# Fitting a helical minibinder to a DUF469 protein

The starting design is a 63-residue minibinder that lays two helices against a DUF469 domain-containing protein from Hymenobacter. Its first helix crosses the target's strands and neighbouring loops, while its second sits beside a target helix.

Target sequence: MKKRLRKKKYIGEFQEFGWYVTLVLKSDDAQTKEALLDALLEQMDVLDLMMGGSLVSFFAQPVIRLTKEQTQERQQQLQQWLTQRPEVAQATSSALTDAWYGPFPQ

Starting binder: QSRKEIMRAIHQFGKYRNEIATIYLKIPKELRKILMLIVMAYGEGEITDEQFEEALKILEEAQ

Structure prediction before any mutation:
Amino acid sequence: MKKRLRKKKYIGEFQEFGWYVTLVLKSDDAQTKEALLDALLEQMDVLDLMMGGSLVSFFAQPVIRLTKEQTQERQQQLQQWLTQRPEVAQATSSALTDAWYGPFPQ
Amino acid sequence: QSRKEIMRAIHQFGKYRNEIATIYLKIPKELRKILMLIVMAYGEGEITDEQFEEALKILEEAQ
């Protein structure tokens, strides 16, 4: 398969990865959740990540082209940051999955 | 079914992924949070495709 087609289809060396995050919070207080979301979005920006979903259940993926290994590094950094938050009782990250083709959990 | 909604958001997010990433890298840092909030609203079905595309144009023009 030609390189240009692999790039257009996001396969081979052009594959893109993401992962799921689930949080358990210590409190459901609205002000606490708003502050955590603001901090999380700032940290996602620092890590060049974007998210889809909710504060407590979201999919994360890079906004720039990263390899699988580079994406794993960002996943580890975000996971570490989340577990250090005083608002977070538990943070769970899934294995990396293909952001275009899955498999997607259900 | 929040997980189905997240999977649907991921599919729609991927549809606009290149446009979102391009705008994200161009706009001022203080607008990047606003972009991500709009992406989340779109993924949760709170805004239509047309509203989302209009919001992206507005953010891109704000630079």
């Amino acid at each position: 398969m030609k390189k240009r087609l692999r790039k257009k289809k996001y396969i081979g060396e052009f594959q893109e990865f993401g992962w799921y995050v689930t949080l358990v919070l210590k409190s459901d207080d609205a002000q606490t959740k708003e502050a955590l979301l603001d901090a999380l979005l700032e940290q996602m920006d620092v890590l060049d990540l974007m998210m889809g979903g909710s504060l407590v259940s979201f999919f994360a993926q890079p906004v720039i082209r990263l390899t699988k290994e580079q994406t794993q590094e960002r996943q580890q950094q975000l996971q570490q940051w989340l577990t250090q938050r005083p608002e977070v009782a538990q943070a769970t990250s899934s294995a990396l999955t293909d952001a275009w083709y899955g498999p997607f959990p259900q | 079914q929040s997980r189905k909604e997240i999977m649907r958001a991921i599919h729609q997010f991927g549809k606009y992924r290149n446009e979102i990433a391009t705008i994200y890298l161009k706009i001022p840092k203080e607008l990047r949070k606003i972009l991500m909030l709009i992406v989340m609203a779109y993924g949760e079905g709170e805004i239509t495709d047309e509203q989302f595309e209009e919001a992206l144009k507005i953010l891109e023009e704000a630079q």

All structures and binding effects described here come from computation, and none from measurement at the bench. Each variant mutates the current lead, the best binder so far, and is compared with it.

## The middle of the first helix

The first variant is Phe13→Leu + Ile20→Lys. Phe13 rests against target Met50 and Gln61, and Ile20 grazes the same methionine. Predicted affinity is far lower, with no reliable placement of the binder. A charge beside the greasy Met50 may be costly, but the two mutations are not tested separately.

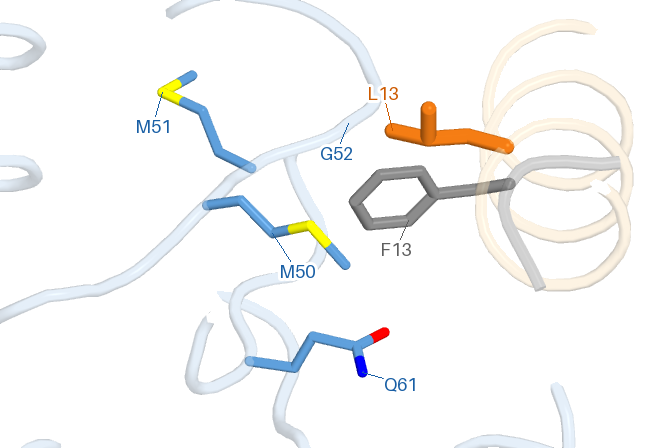
Phe13→Leu, with the old side chain in gray, the new one in orange, and target Met50, Met51, Gly52 and Gln61 in blue. The close-ups each come from a single predicted structure, whose polar contacts are dashed; a bond that most other predictions lack is treated as absent in the text.

Asn18→Ile replaces a residue that hydrogen-bonds to target Tyr10. This variant underperforms in silico, and its position on the target is uncertain. Isoleucine's side chain cannot hydrogen-bond, which suggests that the polar contact is useful.

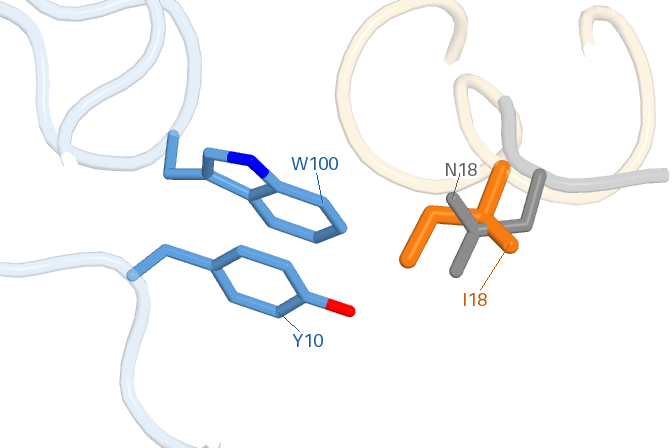
Asn18→Ile beside target Tyr10 and Trp100.

Arg17→Asn + Arg32→Tyr changes both helices. Arg17 forms a salt bridge with target Glu16, hydrogen-bonds to the Pro62 backbone and touches Met50 and Trp100, while Arg32 pairs with target Asp45. The variant is predicted to bind far more weakly. No dependable complex emerges, plausibly because two charge pairs go at once.

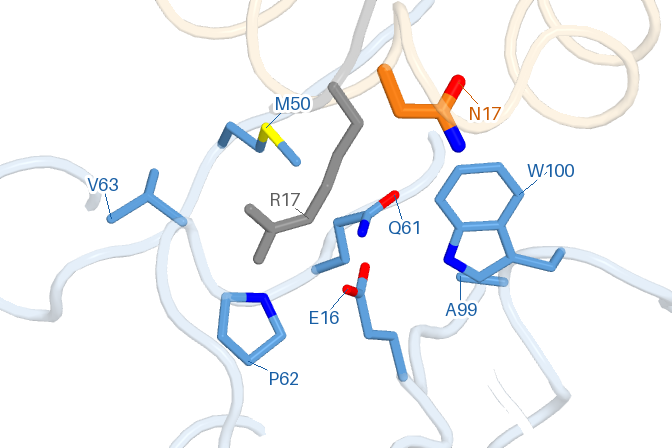
Arg17→Asn among target Glu16, Met50, Pro62 and Trp100.

In Lys4→Ile + Arg17→Val, the same arginine changes along with a lysine that has no lasting target contact. The result is inferior by the score, and its binding geometry is unclear. Losing the well-connected arginine is the likelier cause, since valine has neither its reach nor its charge.

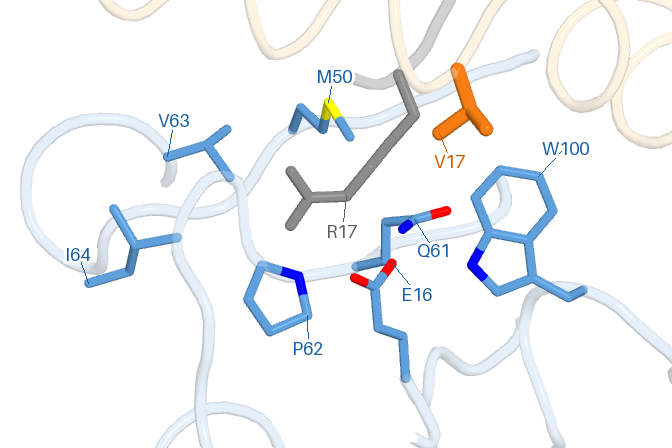
Arg17→Val near target Glu16, Pro62, Val63 and Trp100.

## Around the target's helix

Next comes Ile6→Gln + Met36→Leu. Ile6 only skims target Gly53 and Ser57, while Met36 lies against target Leu41 and Met50. Predicted affinity is higher, and both mutations enter the current lead. Leu36 meets target Met44, Asp45 and Met50, and Gln6 lightly brushes target Ser54 and Ser57. Binder Tyr24 also gains hydrogen bonds to target Asp48 and the Asp45 backbone. The shorter leucine may let this region settle closer, though either mutation could contribute.

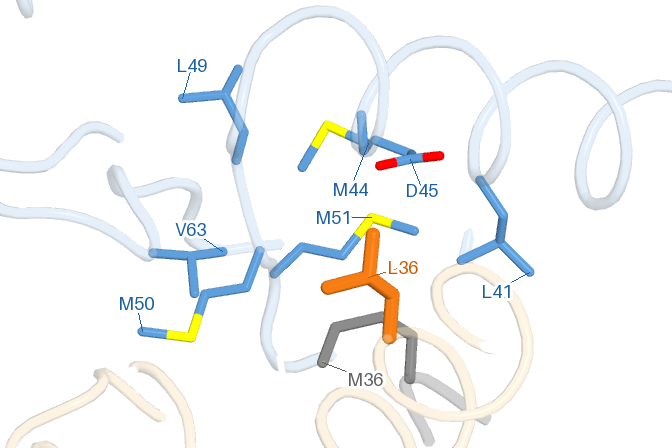
Met36→Leu with target Leu41, Met44, Asp45 and Met50.

Gln6→Met + Tyr24→Phe alters that lightly engaged glutamine and the tyrosine, which hydrogen-bonds to target Asp45 and Asp48 and leans on Val63 and Ile64. By the model, this variant is much less likely to bind, and it finds no convincing position. Phenylalanine lacks the hydroxyl that serves the aspartates, a plausible cost, although Met6 may share the blame.

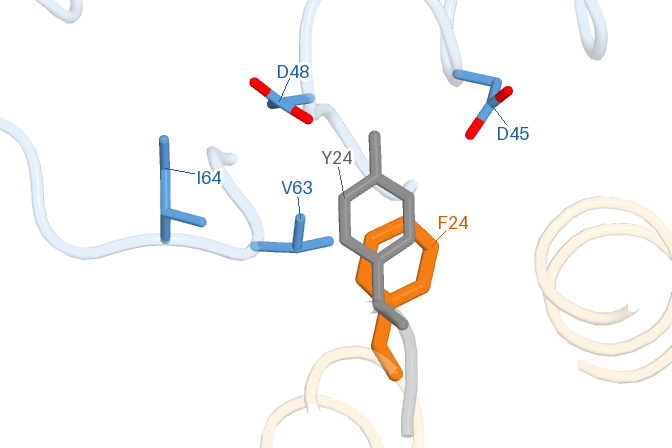
Tyr24→Phe facing target Asp45, Asp48, Val63 and Ile64.

Met7→Glu + Tyr24→Arg replaces the same tyrosine and a methionine nestled against target Tyr20 and Pro105. The pair is predicted to bind more weakly. Arg24 forms salt bridges with both aspartates, but Glu7 hardly reaches target Pro105 and Gln106. The binder shifts, and its Arg17 trades hydrogen bonds to the target's Pro62 and Val63 backbones for one to Gln61. Putting a charge on a hydrophobic patch is probably part of the trouble.

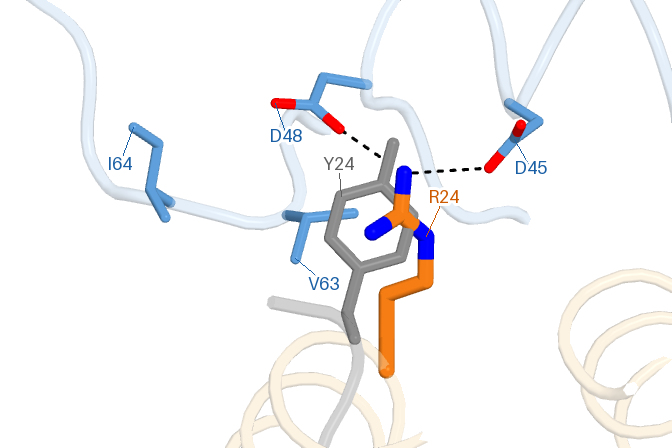
Tyr24→Arg with target Asp45, Asp48, Val63 and Ile64.

In Asn18→Met + Arg32→Glu, the asparagine being replaced is now in only faint contact with target Tyr10, and the arginine pairs with target Asp45. The variant underperforms badly in silico, leaving no trustworthy structure. Repulsion between the new glutamate and that aspartate is a reasonable suspect.

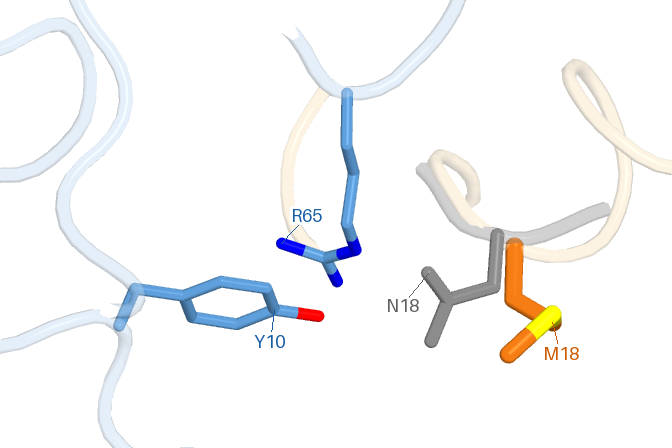
Asn18→Met, laid onto the current lead's pose, near target Tyr10 and Arg65.

## The target's glycine-rich strand edge

Lys33→Asn + Met40→Asn changes the second helix. Lys33 forms a salt bridge with target Asp38 and touches Leu41 and Glu42. Met40 fits among target Leu37, Met51, Gly53 and Ser54, with a backbone hydrogen bond to Met51. Predicted affinity is far lower, and the binder cannot be placed with confidence. Two short polar side chains probably replace neither the charge pair nor the hydrophobic filling.

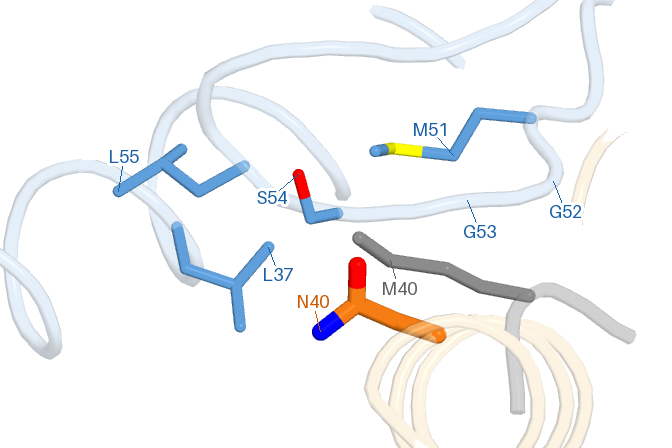
Met40→Asn among target Leu37, Met51, Gly53 and Ser54.

Glu44→Gly removes a side chain that lies against target Gly53 and Ser54. The variant is predicted to bind far more tightly and becomes the current lead. Gly44 makes only glancing contact with target Gly52 and Gly53, but binder Met40 gains a backbone-to-backbone hydrogen bond with Gly53. The glutamate may have been keeping the two main chains apart.

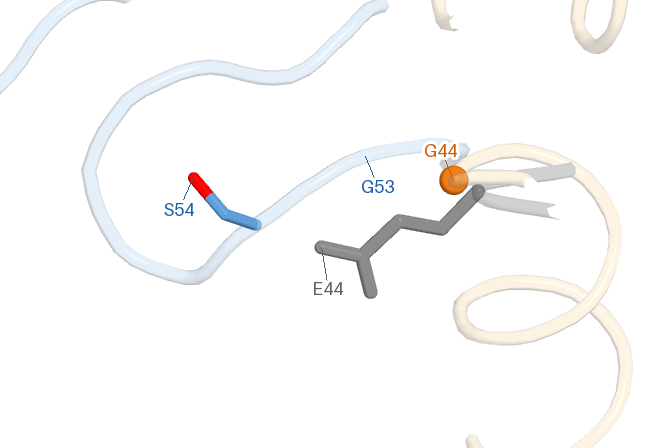
Glu44→Gly next to target Gly53 and Ser54.

## Along the length of the first helix

Tyr24→Arg now appears alone, replacing the ring that contacts target Asp45, Asp48, Val63 and Ile64. Predicted affinity is about the same, so tyrosine stays. Arg24 forms salt bridges with both aspartates and keeps the hydrogen bond to the Asp45 backbone, while binder Lys29 loses its bridge to Asp45. This apparently even trade points to Met7→Glu as the liability in the earlier pairing, though the lead has changed since.

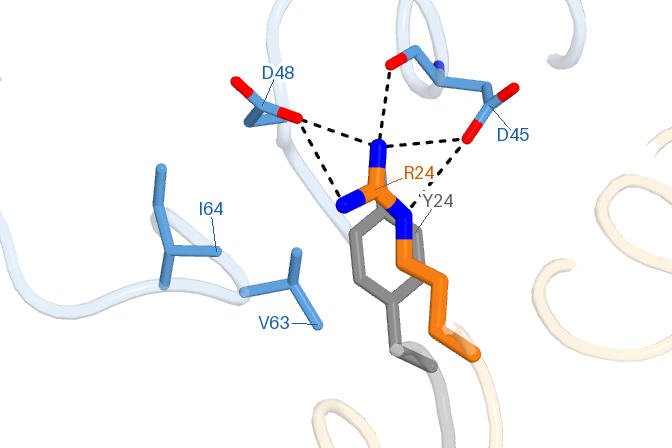
Tyr24→Arg opposite target Asp45, Asp48, Val63 and Ile64.

Ile10→Ala + Phe13→Leu trims two hydrophobic residues. In the current lead, Ile10 touches target Phe59, and Phe13 covers target Met51 and Gly52. The variant outperforms in silico, and both mutations are carried forward. Ala10 contacts target Phe59 and Phe104, while Leu13 spans target Met50, Met51 and Gly52. Binder Ser2 and Gln6 gain hydrogen bonds to target Ser57 and the Val21 backbone, respectively, and binder Arg3 meets target Tyr20. Smaller side chains seem to let the helix lie closer. Leucine's acceptance here also casts suspicion on Ile20→Lys in the first variant.

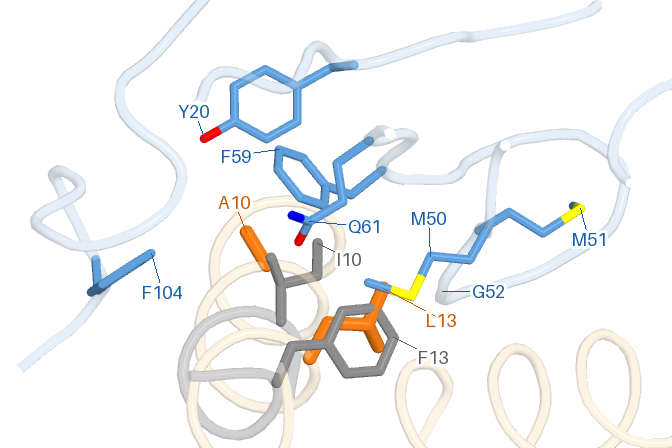
Ile10→Ala + Phe13→Leu against target Met50, Met51, Gly52, Phe59 and Phe104.

Gln6→Met + Tyr24→Arg repeats the swap beside the aspartates and replaces a glutamine that now hydrogen-bonds to target Thr22, Ser57 and the Val21 backbone while touching Tyr20 and Phe58. By the model, this variant is less likely to bind. Arg24 makes its familiar salt bridges, but Met6 engages only target Tyr20, and binder Ser2, Arg3 and Met7 lose contacts. Since Tyr24→Arg alone made little difference, the missing glutamine is the likelier cause.

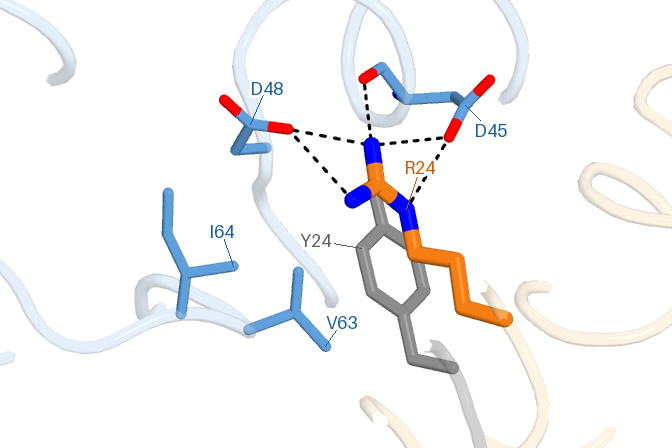
Tyr24→Arg alongside target Asp45, Asp48, Val63 and Ile64.

Arg17→Met changes a residue that now pairs with target Glu16, hydrogen-bonds to the Val63 and Ile64 backbones and rests on Trp100. Predicted affinity is lower. Met17 finds contacts with target Gln61, Ala99 and Trp100, but these apparently cannot repay the lost salt bridge and hydrogen bonds.

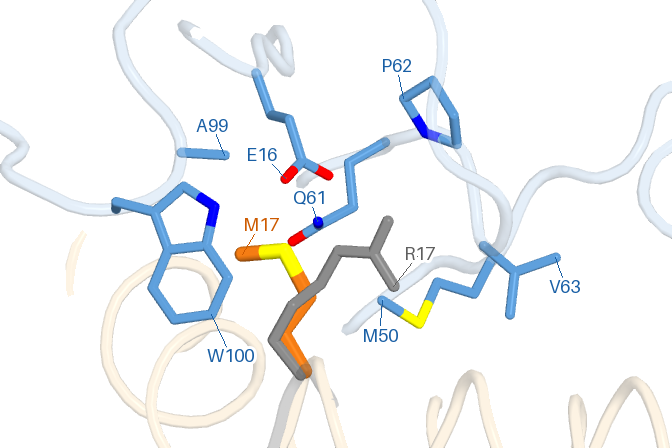
Arg17→Met among target Glu16, Gln61, Val63, Ala99 and Trp100.

Leu13→Val + Arg17→Leu replaces that arginine together with the leucine lying over target Met50, Met51 and Gly52. The result is far inferior by the score. Val13 retains only target Met50, and Leu17 touches only target Gln61. Thinner packing at position 13 probably compounds the loss of arginine's polar contacts.

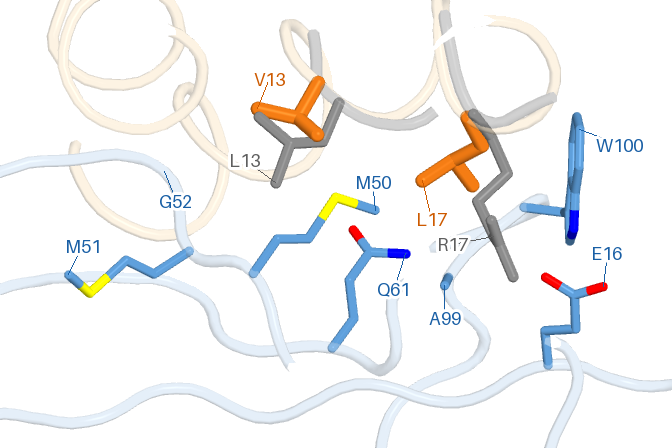
Leu13→Val + Arg17→Leu with target Glu16, Met50, Met51, Gly52 and Gln61.

## The flanks of the interface

In Gly14→Ala + Lys33→Leu, the glycine sits just within reach of target Ala99 and Trp100, and the lysine forms salt bridges with target Asp38 and Glu42. Predicted affinity is essentially unchanged, and neither mutation is kept. Ala14 meets target Phe104, Leu33 lies along target Leu41, Glu42 and Asp45, and binder Lys29 regains its bridge to Asp45. These gains may offset the lost charge pairs.

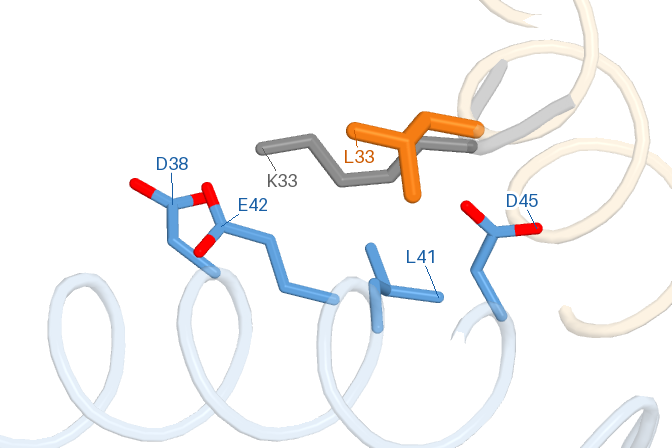
Lys33→Leu beside target Asp38, Leu41, Glu42 and Asp45.

Gln6→Ala shortens the side chain that hydrogen-bonds to target Val21, Thr22 and Ser57. The variant is predicted to bind more weakly. Ala6 still touches target Tyr20 and Phe58, but those hydrogen bonds vanish, and binder Ser2 and Arg3 lose their contacts. The glutamine's amide appears to pin down this end of the helix.

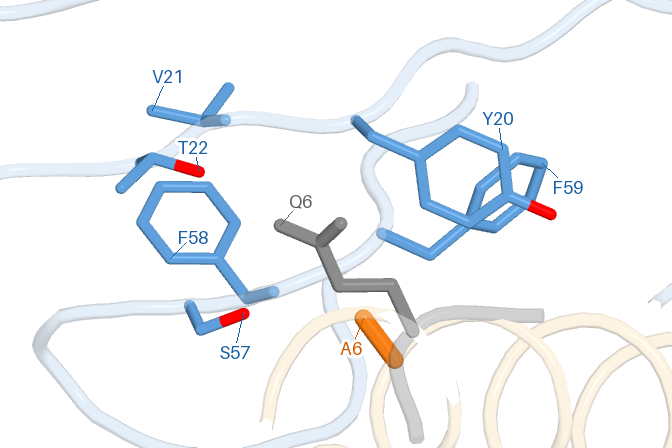
Gln6→Ala with target Tyr20, Val21, Thr22, Ser57 and Phe58.

## What this target wants from a binder

The best design overall carries Ile6→Gln + Ile10→Ala + Phe13→Leu + Met36→Leu + Glu44→Gly. Its predicted affinity is far higher than the starting design's, and its interface is modelled with confidence.

Final binder: QSRKEQMRAAHQLGKYRNEIATIYLKIPKELRKILLLIVMAYGGGEITDEQFEEALKILEEAQ

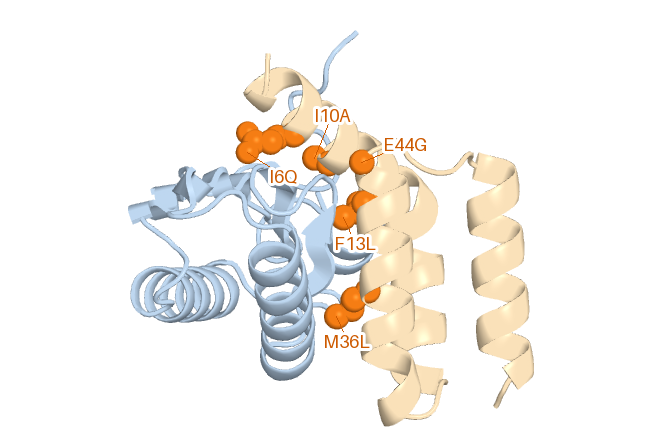
The whole final complex, with the target in pale blue, the binder in pale orange and the side chains that differ from the start as orange spheres.

The predictions favor polar anchors along the binder's first helix: glutamine at 6 for the target's strands, arginine at 17 for target Glu16 and the nearby backbone, and asparagine at 18 for target Tyr10. Position 24 appears to need a hydrogen-bond donor for target Asp45 and Asp48, with tyrosine and arginine serving about equally.

They also favor a close hydrophobic fit, with methionine at binder positions 7 and 40, alanine at 10 and leucine at 13 and 36, although that evidence comes from paired mutations. The clearest single gain is glycine at 44, which seems to make room for the target's backbone around Gly53.

The predictions argue against replacing binder Arg17 or Gln6 and against keeping glutamate at 44. More tentatively, they disfavor glutamate at 7 or 32, lysine at 20, valine at 13, phenylalanine at 24 and a short polar residue at 40.